# Designing a nanobody against a Kordiimonas DUF6491 family protein

The target, a DUF6491 family protein from Kordiimonas (possibly one domain of it): MMKALGTALVSCALVATAAAASDKGRDPEKVTKELAKYEQTGETKACIKVSRIRNTKVLDDYTIIFNGRNKTSYLVNLENRCHGLGFEESIAYTVRAGSLCRSDIFSVINRGGGFIRSTCGFASFEVMKKLPKDQQKNQPAQSE

The starting nanobody, numbered sequentially rather than by an antibody scheme: EVQLVESGGGLVQAGGSLRLSCVASGINISNRALAWYRQPPGNERDWVATILRSIKMYADSVKGRFTVSRDNAKNTLYLQMNSLEPEDTATYYCWDMDNDIWGQGTLVTVSS

Folding the sequences together gives this model.
Amino acid sequence: MMKALGTALVSCALVATAAAASDKGRDPEKVTKELAKYEQTGETKACIKVSRIRNTKVLDDYTIIFNGRNKTSYLVNLENRCHGLGFEESIAYTVRAGSLCRSDIFSVINRGGGFIRSTCGFASFEVMKKLPKDQQKNQPAQSE
Amino acid sequence: EVQLVESGGGLVQAGGSLRLSCVASGINISNRALAWYRQPPGNERDWVATILRSIKMYADSVKGRFTVSRDNAKNTLYLQMNSLEPEDTATYYCWDMDNDIWGQGTLVTVSS
Repeated sequence: MMKALGTALVSCALVATAAAASDKGRDPEKVTKELAKYEQTGETKACIKVSRIRNTKVLDDYTIIFNGRNKTSYLVNLENRCHGLGFEESIAYTVRAGSLCRSDIFSVINRGGGFIRSTCGFASFEVMKKLPKDQQKNQPAQSE
Repeated sequence: EVQLVESGGGLVQAGGSLRLSCVASGINISNRALAWYRQPPGNERDWVATILRSIKMYADSVKGRFTVSRDNAKNTLYLQMNSLEPEDTATYYCWDMDNDIWGQGTLVTVSS
């Protein structure tokens, strides 16, 4: 008489299937959906003024957007995986001389307990402009 | 009706190169998020690269070897694949994220 071990770690296999496209800490669909709201200006900055940042949006382990004034935003594509960044979506950093610069250190903060999960370095800041909402939506192409 | 048609797949030896094309109709690709995905035999579909206006993103496994680009005049998305490896063997798909439209795919086989 064998007990059905029933063990079912089949649910783990389904999770692995969903994660296969985003392995190594990337979530390309989430990043692309968010970036569709912006256009690149082609400008890259080594530093940005912290007083100009209204909020921060973390998209995955590599991708941070700092939303600023006048529909200006800054995209940071990290050079190395920042473990836990995409899951926690919470960072802390020290500001020097009012600026945040490439290679400055930030900490990933556990959103439940507030402890430091990991420490990472910023990359350069790619300047973007937020598109008007009607340009962010999928538009039928039949008008041409 | 948005349509995407891939081409350029084939058999190539390891270390070789291929250029895939995805011809779009029903949309102007210059303003769209378009992506390349691939499905290795017996496996799920994996992200390869995305282009969104001037923004280009790559999976870590292809970064430095693959380049995504587009020709707005031809309304065509490209994937230049260099230094191909046997693990690049897959059916390659073009995807329009906004309309959730996939092409039919083009098979790439990399022999060692």

All structures and binding outcomes here are computed predictions, not measurements.

## 1. Binder positions 53, 55 and 97

In CDR2, Arg53 hydrogen-bonds to the backbone of target Leu35, Ala36 and Tyr38, and Ile55 rests on target Leu35 and Gln40. In CDR3, Met97 lies against target Glu29, Thr32 and Lys33. Which way does predicted affinity move with arginine 53 to phenylalanine, isoleucine 55 to serine and methionine 97 to aspartate?

Sharply downward, with no reliable pose. Phenylalanine's side chain cannot donate hydrogen bonds, serine offers little packing, and aspartate may repel target Glu29. The starting design remains the template.

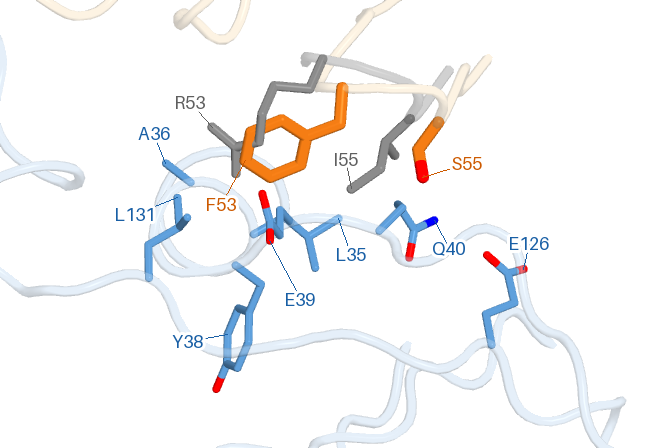
Binder Phe53 and Ser55 on the earlier pose near target Leu35, Tyr38 and Gln40, with old side chains gray, new ones orange and target residues blue. Here and below, any dashes link polar atoms that lie close in one sampled model; a bond that most other predictions lack is treated as absent in the text.

## 2. Binder positions 26, 52 and 98

Gly26 in CDR1 grazes target Ala141, Leu52 packs against target Leu35 and Ala36, and Asp98 meets target Asn138. Are glycine 26 to threonine, leucine 52 to glycine and aspartate 98 to serine neutral for predicted binding?

No, they are detrimental. The new residues make little contact, the binder shifts, and its Arg53 loses two backbone partners. Removing leucine's bulk probably leaves CDR2 poorly supported on the target helix.

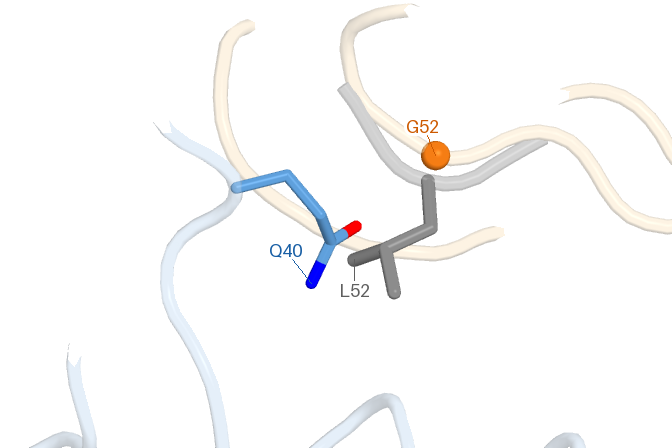
Leucine 52 to glycine near target Gln40, with the old binder overlaid on the new pose.

## 3. Binder positions 50, 52 and 53

Thr50 sits against target Thr32, while Leu52 and Arg53 hold the end of the same helix. Is there a predicted binding penalty from threonine 50 to asparagine, leucine 52 to methionine and arginine 53 to methionine?

Yes, a large one, and the model cannot place this variant with confidence. Methionine has much of arginine's reach but no donor groups, which may contribute.

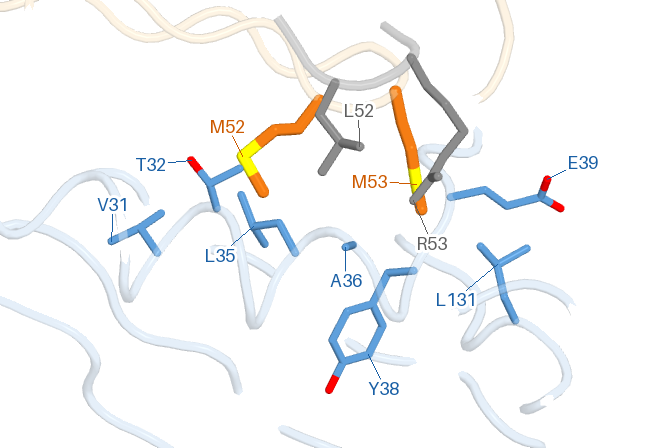
Binder Met52 and Met53 on the earlier pose, beside target Thr32, Leu35, Ala36 and Tyr38.

## 4. Binder positions 26, 53 and 98

Gly26 and Asp98 lie by the target's tail, and Arg53 bonds to its backbone. Where does predicted affinity go with glycine 26 to aspartate, arginine 53 to tryptophan and aspartate 98 to glutamate?

Downward. Trp53 lies against target Tyr38, Glu39 and Gln40, while the new acids contribute little contact. The pose moves, breaking the salt bridge from framework Asp60 to target Arg26. The new packing apparently cannot repay the lost polar bonds.

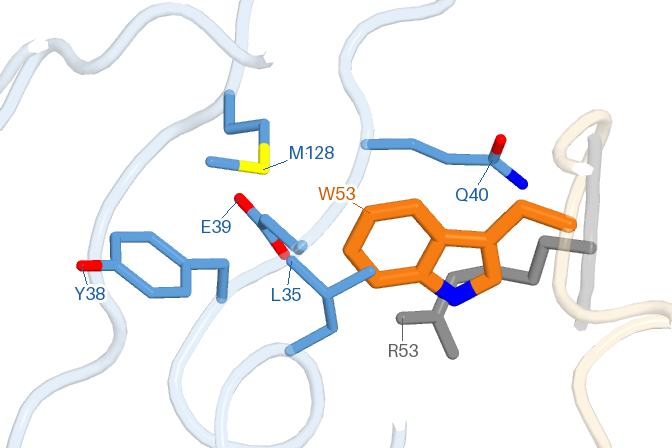
Arginine 53 to tryptophan by target Tyr38, Glu39 and Gln40, with the old binder overlaid on the new pose.

## 5. Binder positions 53, 55 and 58

Arg53 and Ile55 both engage target Leu35, whereas Tyr58 only brushes target Arg26. Do arginine 53 to glycine, isoleucine 55 to threonine and tyrosine 58 to phenylalanine leave predicted binding unchanged?

No, it is far worse, and no dependable pose emerges. Shrinking two contacting CDR2 side chains is a likelier cause than losing a peripheral hydroxyl.

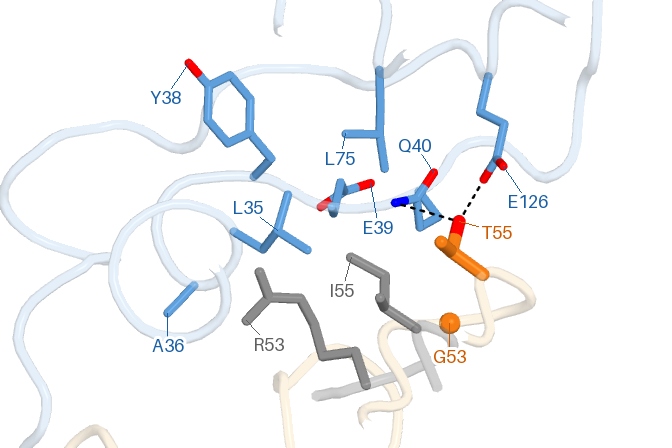
Binder Gly53 and Thr55 near target Leu35, Ala36, Tyr38 and Gln40.

## 6. Binder positions 32, 97 and 100

Arg32 rests on target Asn138, Met97 lies along the target helix, and Asp100 has no stable partner. Does predicted binding pay a price for arginine 32 to valine, methionine 97 to glutamine and aspartate 100 to lysine?

None; it gains. Gln97 hydrogen-bonds to target Thr32 and the Glu29 backbone. Lys100 forms a salt bridge with that glutamate, and binder Trp95 bonds to it too, while Val32 makes no lasting contact. Donors and positive charge plausibly suit this acidic spot. This variant becomes the template.

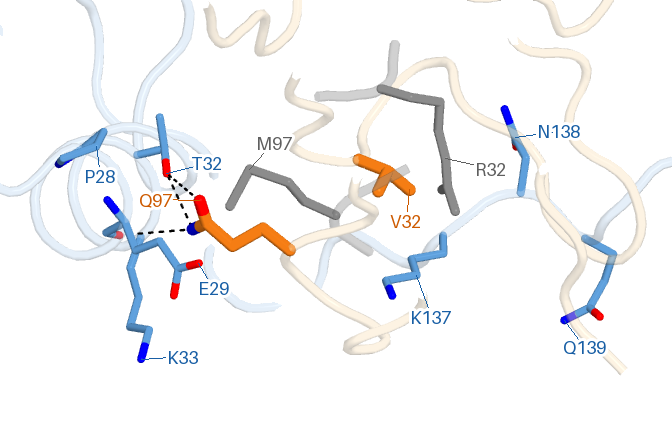
Binder Gln97 and Val32, with target Glu29, Thr32, Lys33 and Asn138.

## 7. Binder positions 30, 32 and 55

Ser30 and Val32 have no steady partners, and Ile55 touches target Leu35 and Gln40. In which direction do serine 30 to arginine, valine 32 to aspartate and isoleucine 55 to tyrosine move predicted affinity?

Upward. In an adjusted pose, Tyr55 keeps isoleucine's contacts, reaches target Leu75 and hydrogen-bonds to target Asn77. Since Arg30 and Asp32 remain unengaged, the ring's wider coverage is the likeliest explanation. All three substitutions enter the template.

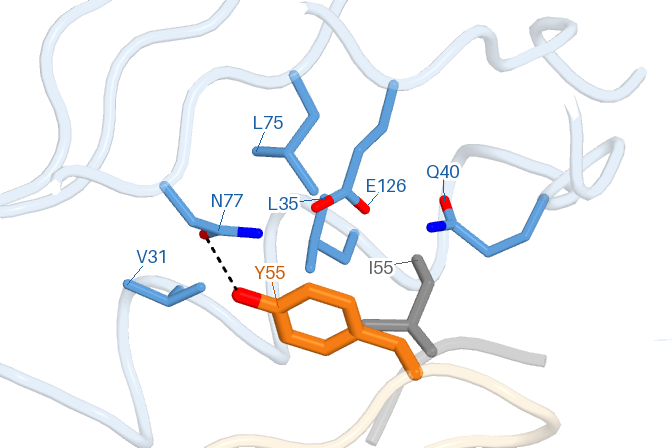
Isoleucine 55 to tyrosine among target Leu35, Gln40, Leu75 and Asn77.

## 8. Binder positions 30, 54 and 55

Arg30 is unengaged, Ser54 grazes target Gln40, and Tyr55 spans helix and strands. Is the combination of arginine 30 to asparagine, serine 54 to aspartate and tyrosine 55 to asparagine neutral in the model?

No, it hurts predicted binding. Asn55 touches target Leu35 and bonds to Gln40 but no longer reaches Leu75 or Asn77, and the other new residues find no partner. A small amide probably covers too little of this patch.

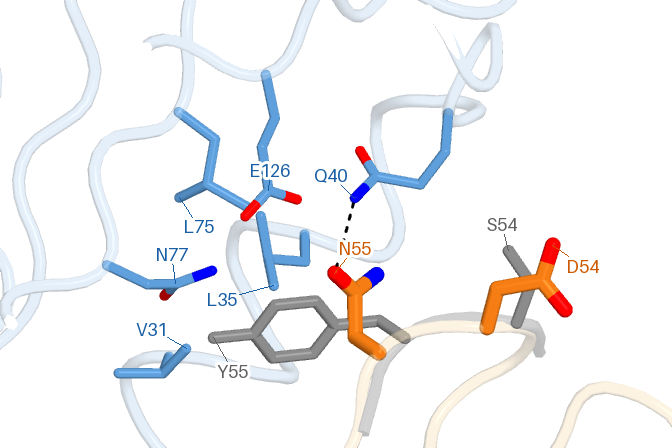
Binder Asp54 and Asn55 near target Leu35, Gln40, Leu75 and Asn77.

## 9. Binder positions 53, 55 and 58

Arg53 now bonds to the backbone of target Leu35 and Tyr38, Tyr55 covers the neighboring patch, and Tyr58 skims target Arg26. Any predicted penalty from arginine 53 to serine, tyrosine 55 to glutamine and tyrosine 58 to glutamate?

Yes, a heavy one. The binder shifts, Ser53 loses hold, and Glu58 stays marginal. Gln55 bonds to target Gln40 and Glu126, which seemingly cannot compensate for losing both the arginine and the ring.

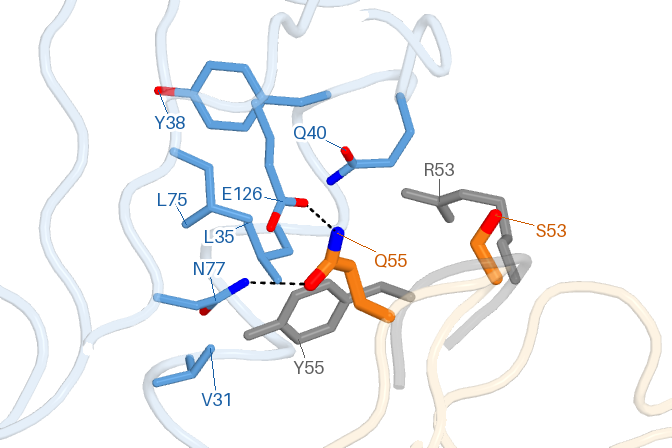
Binder Ser53 and Gln55 near target Leu35, Tyr38, Gln40 and Glu126.

## 10. Binder positions 31 and 58

Asn31 has no steady contact, and Tyr58 scarcely meets target Arg26. Which way does predicted affinity move with asparagine 31 to glutamine and tyrosine 58 to phenylalanine?

It stays about level. Gln31 just reaches target Lys137, and Phe58 sits much as tyrosine does. Both side chains appear peripheral, and the template is unchanged.

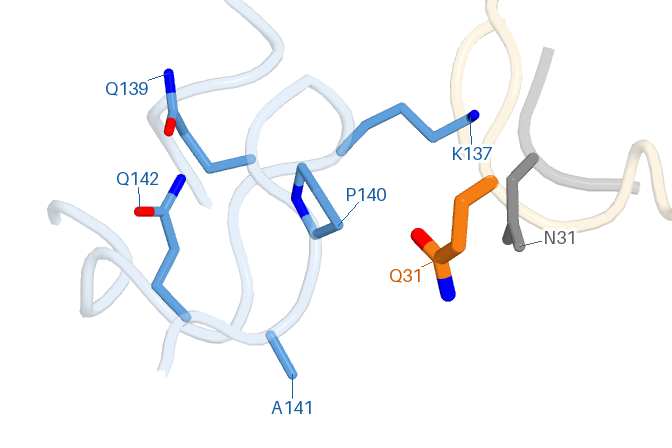
Asparagine 31 to glutamine near target Lys137, Gln139 and Pro140.

## 11. Binder positions 30, 31 and 53

Arg30 and Asn31 hold nothing steadily, while Arg53 grips the target backbone. Are arginine 30 to serine, asparagine 31 to glutamate and arginine 53 to aspartate neutral for computed binding?

No, they weaken it. The pose moves, and none of the three makes lasting contact. Aspartate is short and negatively charged, so it probably cannot serve the backbone oxygens that arginine reaches.

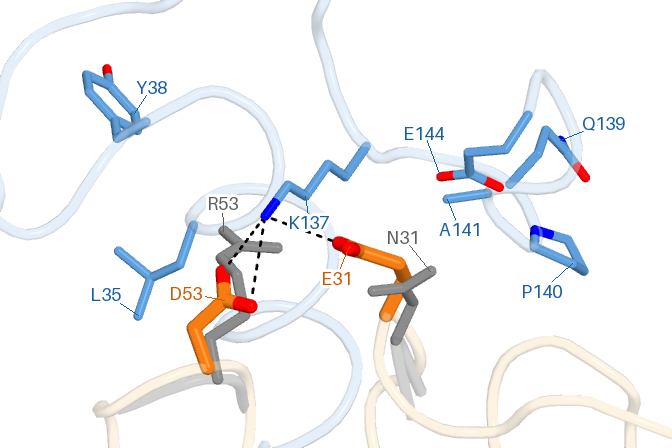
Binder Glu31 and Asp53, with target Leu35, Tyr38 and Lys137.

## 12. Binder positions 30, 52 and 55

Arg30 is free, Leu52 packs against target Thr32, Leu35 and Ala36, and Tyr55 extends to target Leu75 and Asn77. Is there a predicted cost to arginine 30 to proline, leucine 52 to isoleucine and tyrosine 55 to glycine?

Yes, a large one. In a shifted pose, Ile52 keeps leucine's partners and Pro30 gains a backbone bond to target Ala141, but Gly55 merely grazes target Gln40. The missing ring is the leading suspect.

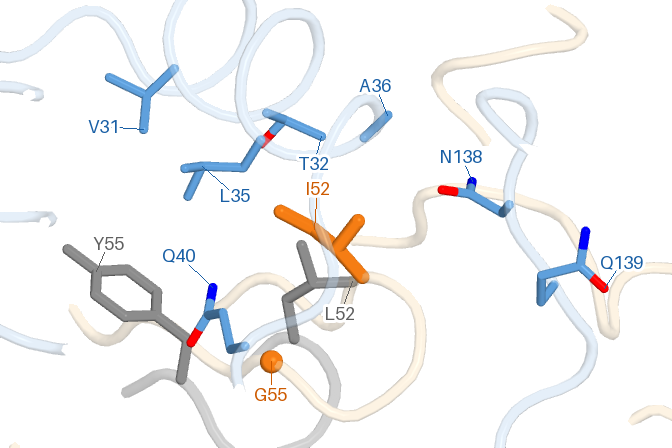
Binder Ile52 and Gly55 beside target Thr32, Leu35, Ala36 and Gln40.

## 13. Binder positions 30, 97 and 100

Arg30 has no partner, Gln97 rests on target Glu29 and bonds to Thr32, and Lys100 now only brushes that glutamate. Where does predicted affinity go with arginine 30 to leucine, glutamine 97 to asparagine and lysine 100 to arginine?

Downward. Leu30 stays unengaged and Arg100 forms a salt bridge with target Glu29, but Asn97 hardly reaches the helix, and binder Trp95 loses its hydrogen bond. Glutamine's extra length seems to matter more than the added bridge.

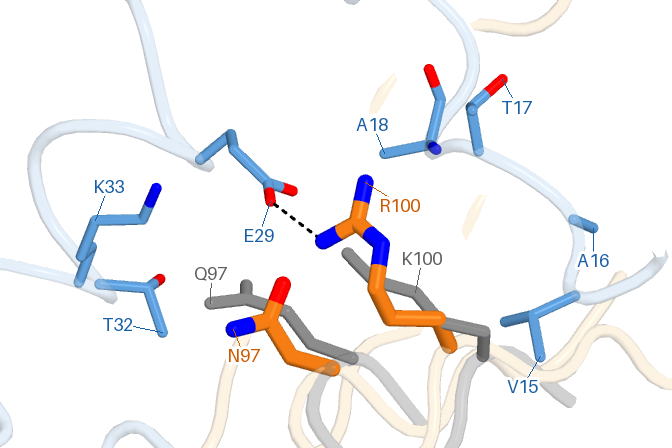
Binder Asn97 and Arg100 near target Glu29, Thr32 and Lys33.

## 14. Binder positions 33, 57 and 58

Ala33 touches target Thr32, Met57 lies on target Pro28 and Val31, and Tyr58 skims target Arg26. Are alanine 33 to isoleucine, methionine 57 to isoleucine and tyrosine 58 to phenylalanine neutral for predicted binding?

Yes, roughly. Ile33 keeps its contact and Phe58 stays marginal, while Ile57 loses touch. As the pose shifts, binder Thr50 and Gln97 gain contacts that may offset the losses. The template stays.

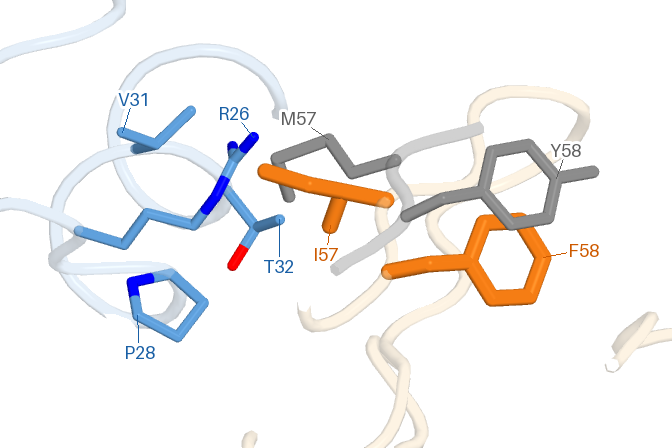
Binder Ile57 and Phe58 near target Arg26, Pro28 and Val31.

## 15. Binder positions 30, 53 and 55

Arg30 is unengaged, while Arg53 and Tyr55 both contact target Leu35. Does the model penalize arginine 30 to asparagine, arginine 53 to glutamate and tyrosine 55 to glutamine?

Yes, severely, and it finds no trustworthy pose. Glutamate is a poor partner for backbone oxygens, and losing the ring probably compounds the damage.

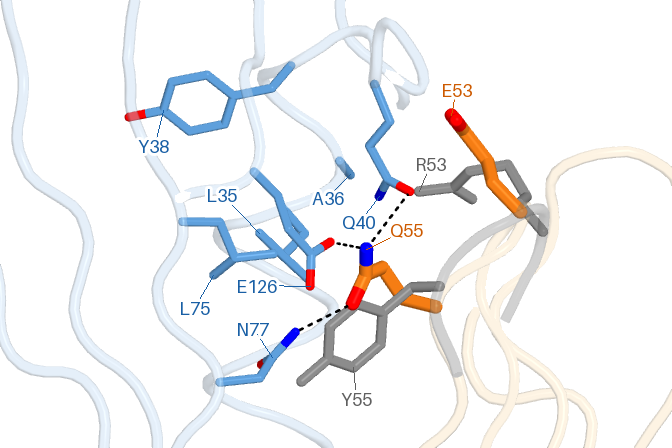
Binder Glu53 and Gln55 on the target surface around Leu35, Tyr38, Gln40 and Leu75.

## 16. Binder positions 55 and 57

Tyr55 contacts target Leu35, Gln40, Leu75 and Asn77, and Met57 rests on target Pro28 and Val31. Which way does predicted affinity move with tyrosine 55 to phenylalanine and methionine 57 to phenylalanine?

Upward. The binder resettles, with Phe55 against target Leu35, Tyr38, Gln40, Leu75 and Met128, and Phe57 against target Val31, Leu35 and Asn77. Together the rings appear to cover this largely hydrophobic patch well enough to make tyrosine's hydroxyl dispensable. Both substitutions are kept.

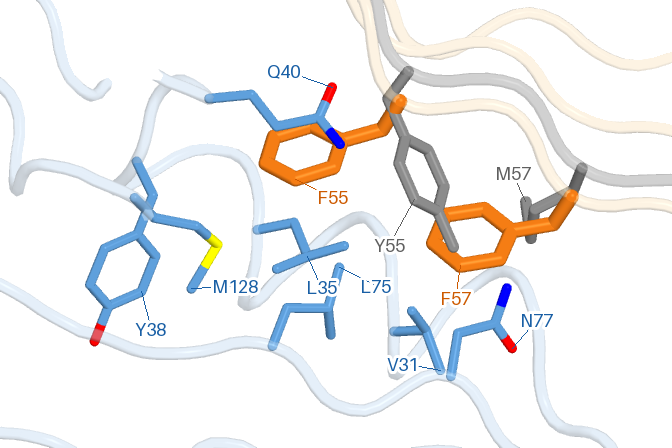
Binder Phe55 and Phe57 among target Val31, Leu35, Tyr38, Leu75, Asn77 and Met128.

## The best design and what the target wants

Variant 16 is the best overall, predicted to bind far better than the start and modelled with a confident interface. It carries Arg30, Asp32, Phe55, Phe57, Gln97 and Lys100.

Final sequence: EVQLVESGGGLVQAGGSLRLSCVASGINIRNDALAWYRQPPGNERDWVATILRSFKFYADSVKGRFTVSRDNAKNTLYLQMNSLEPEDTATYYCWDQDNKIWGQGTLVTVSS

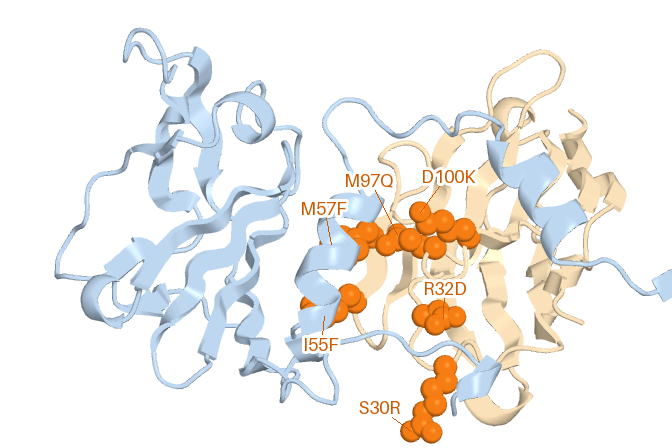
The final complex, with the target pale blue, the binder pale orange and side chains that differ from the start as orange spheres.

The predictions favor a CDR2 that combines backbone hydrogen bonds with hydrophobic packing. Arg53 bonds to the backbone of target Leu35 and Tyr38, and every variant replacing it fares worse, though none changes it alone. Position 52 suits a bulky aliphatic residue against the target helix, and positions 55 and 57 suit aromatic rings around target Leu35.

In CDR3, the predictions favor hydrogen-bond donors with enough reach, with Trp95 facing target Glu29 and Gln97 facing target Thr32. Framework Trp47 and Asp60 hold the region around target Arg26, though neither is varied. Side chains at binder positions 30 to 32 and 58 appear to add little directly.

The models argue against giving up Arg53, using glycine at 52, placing small or polar nonaromatic residues at 55, and shortening Gln97.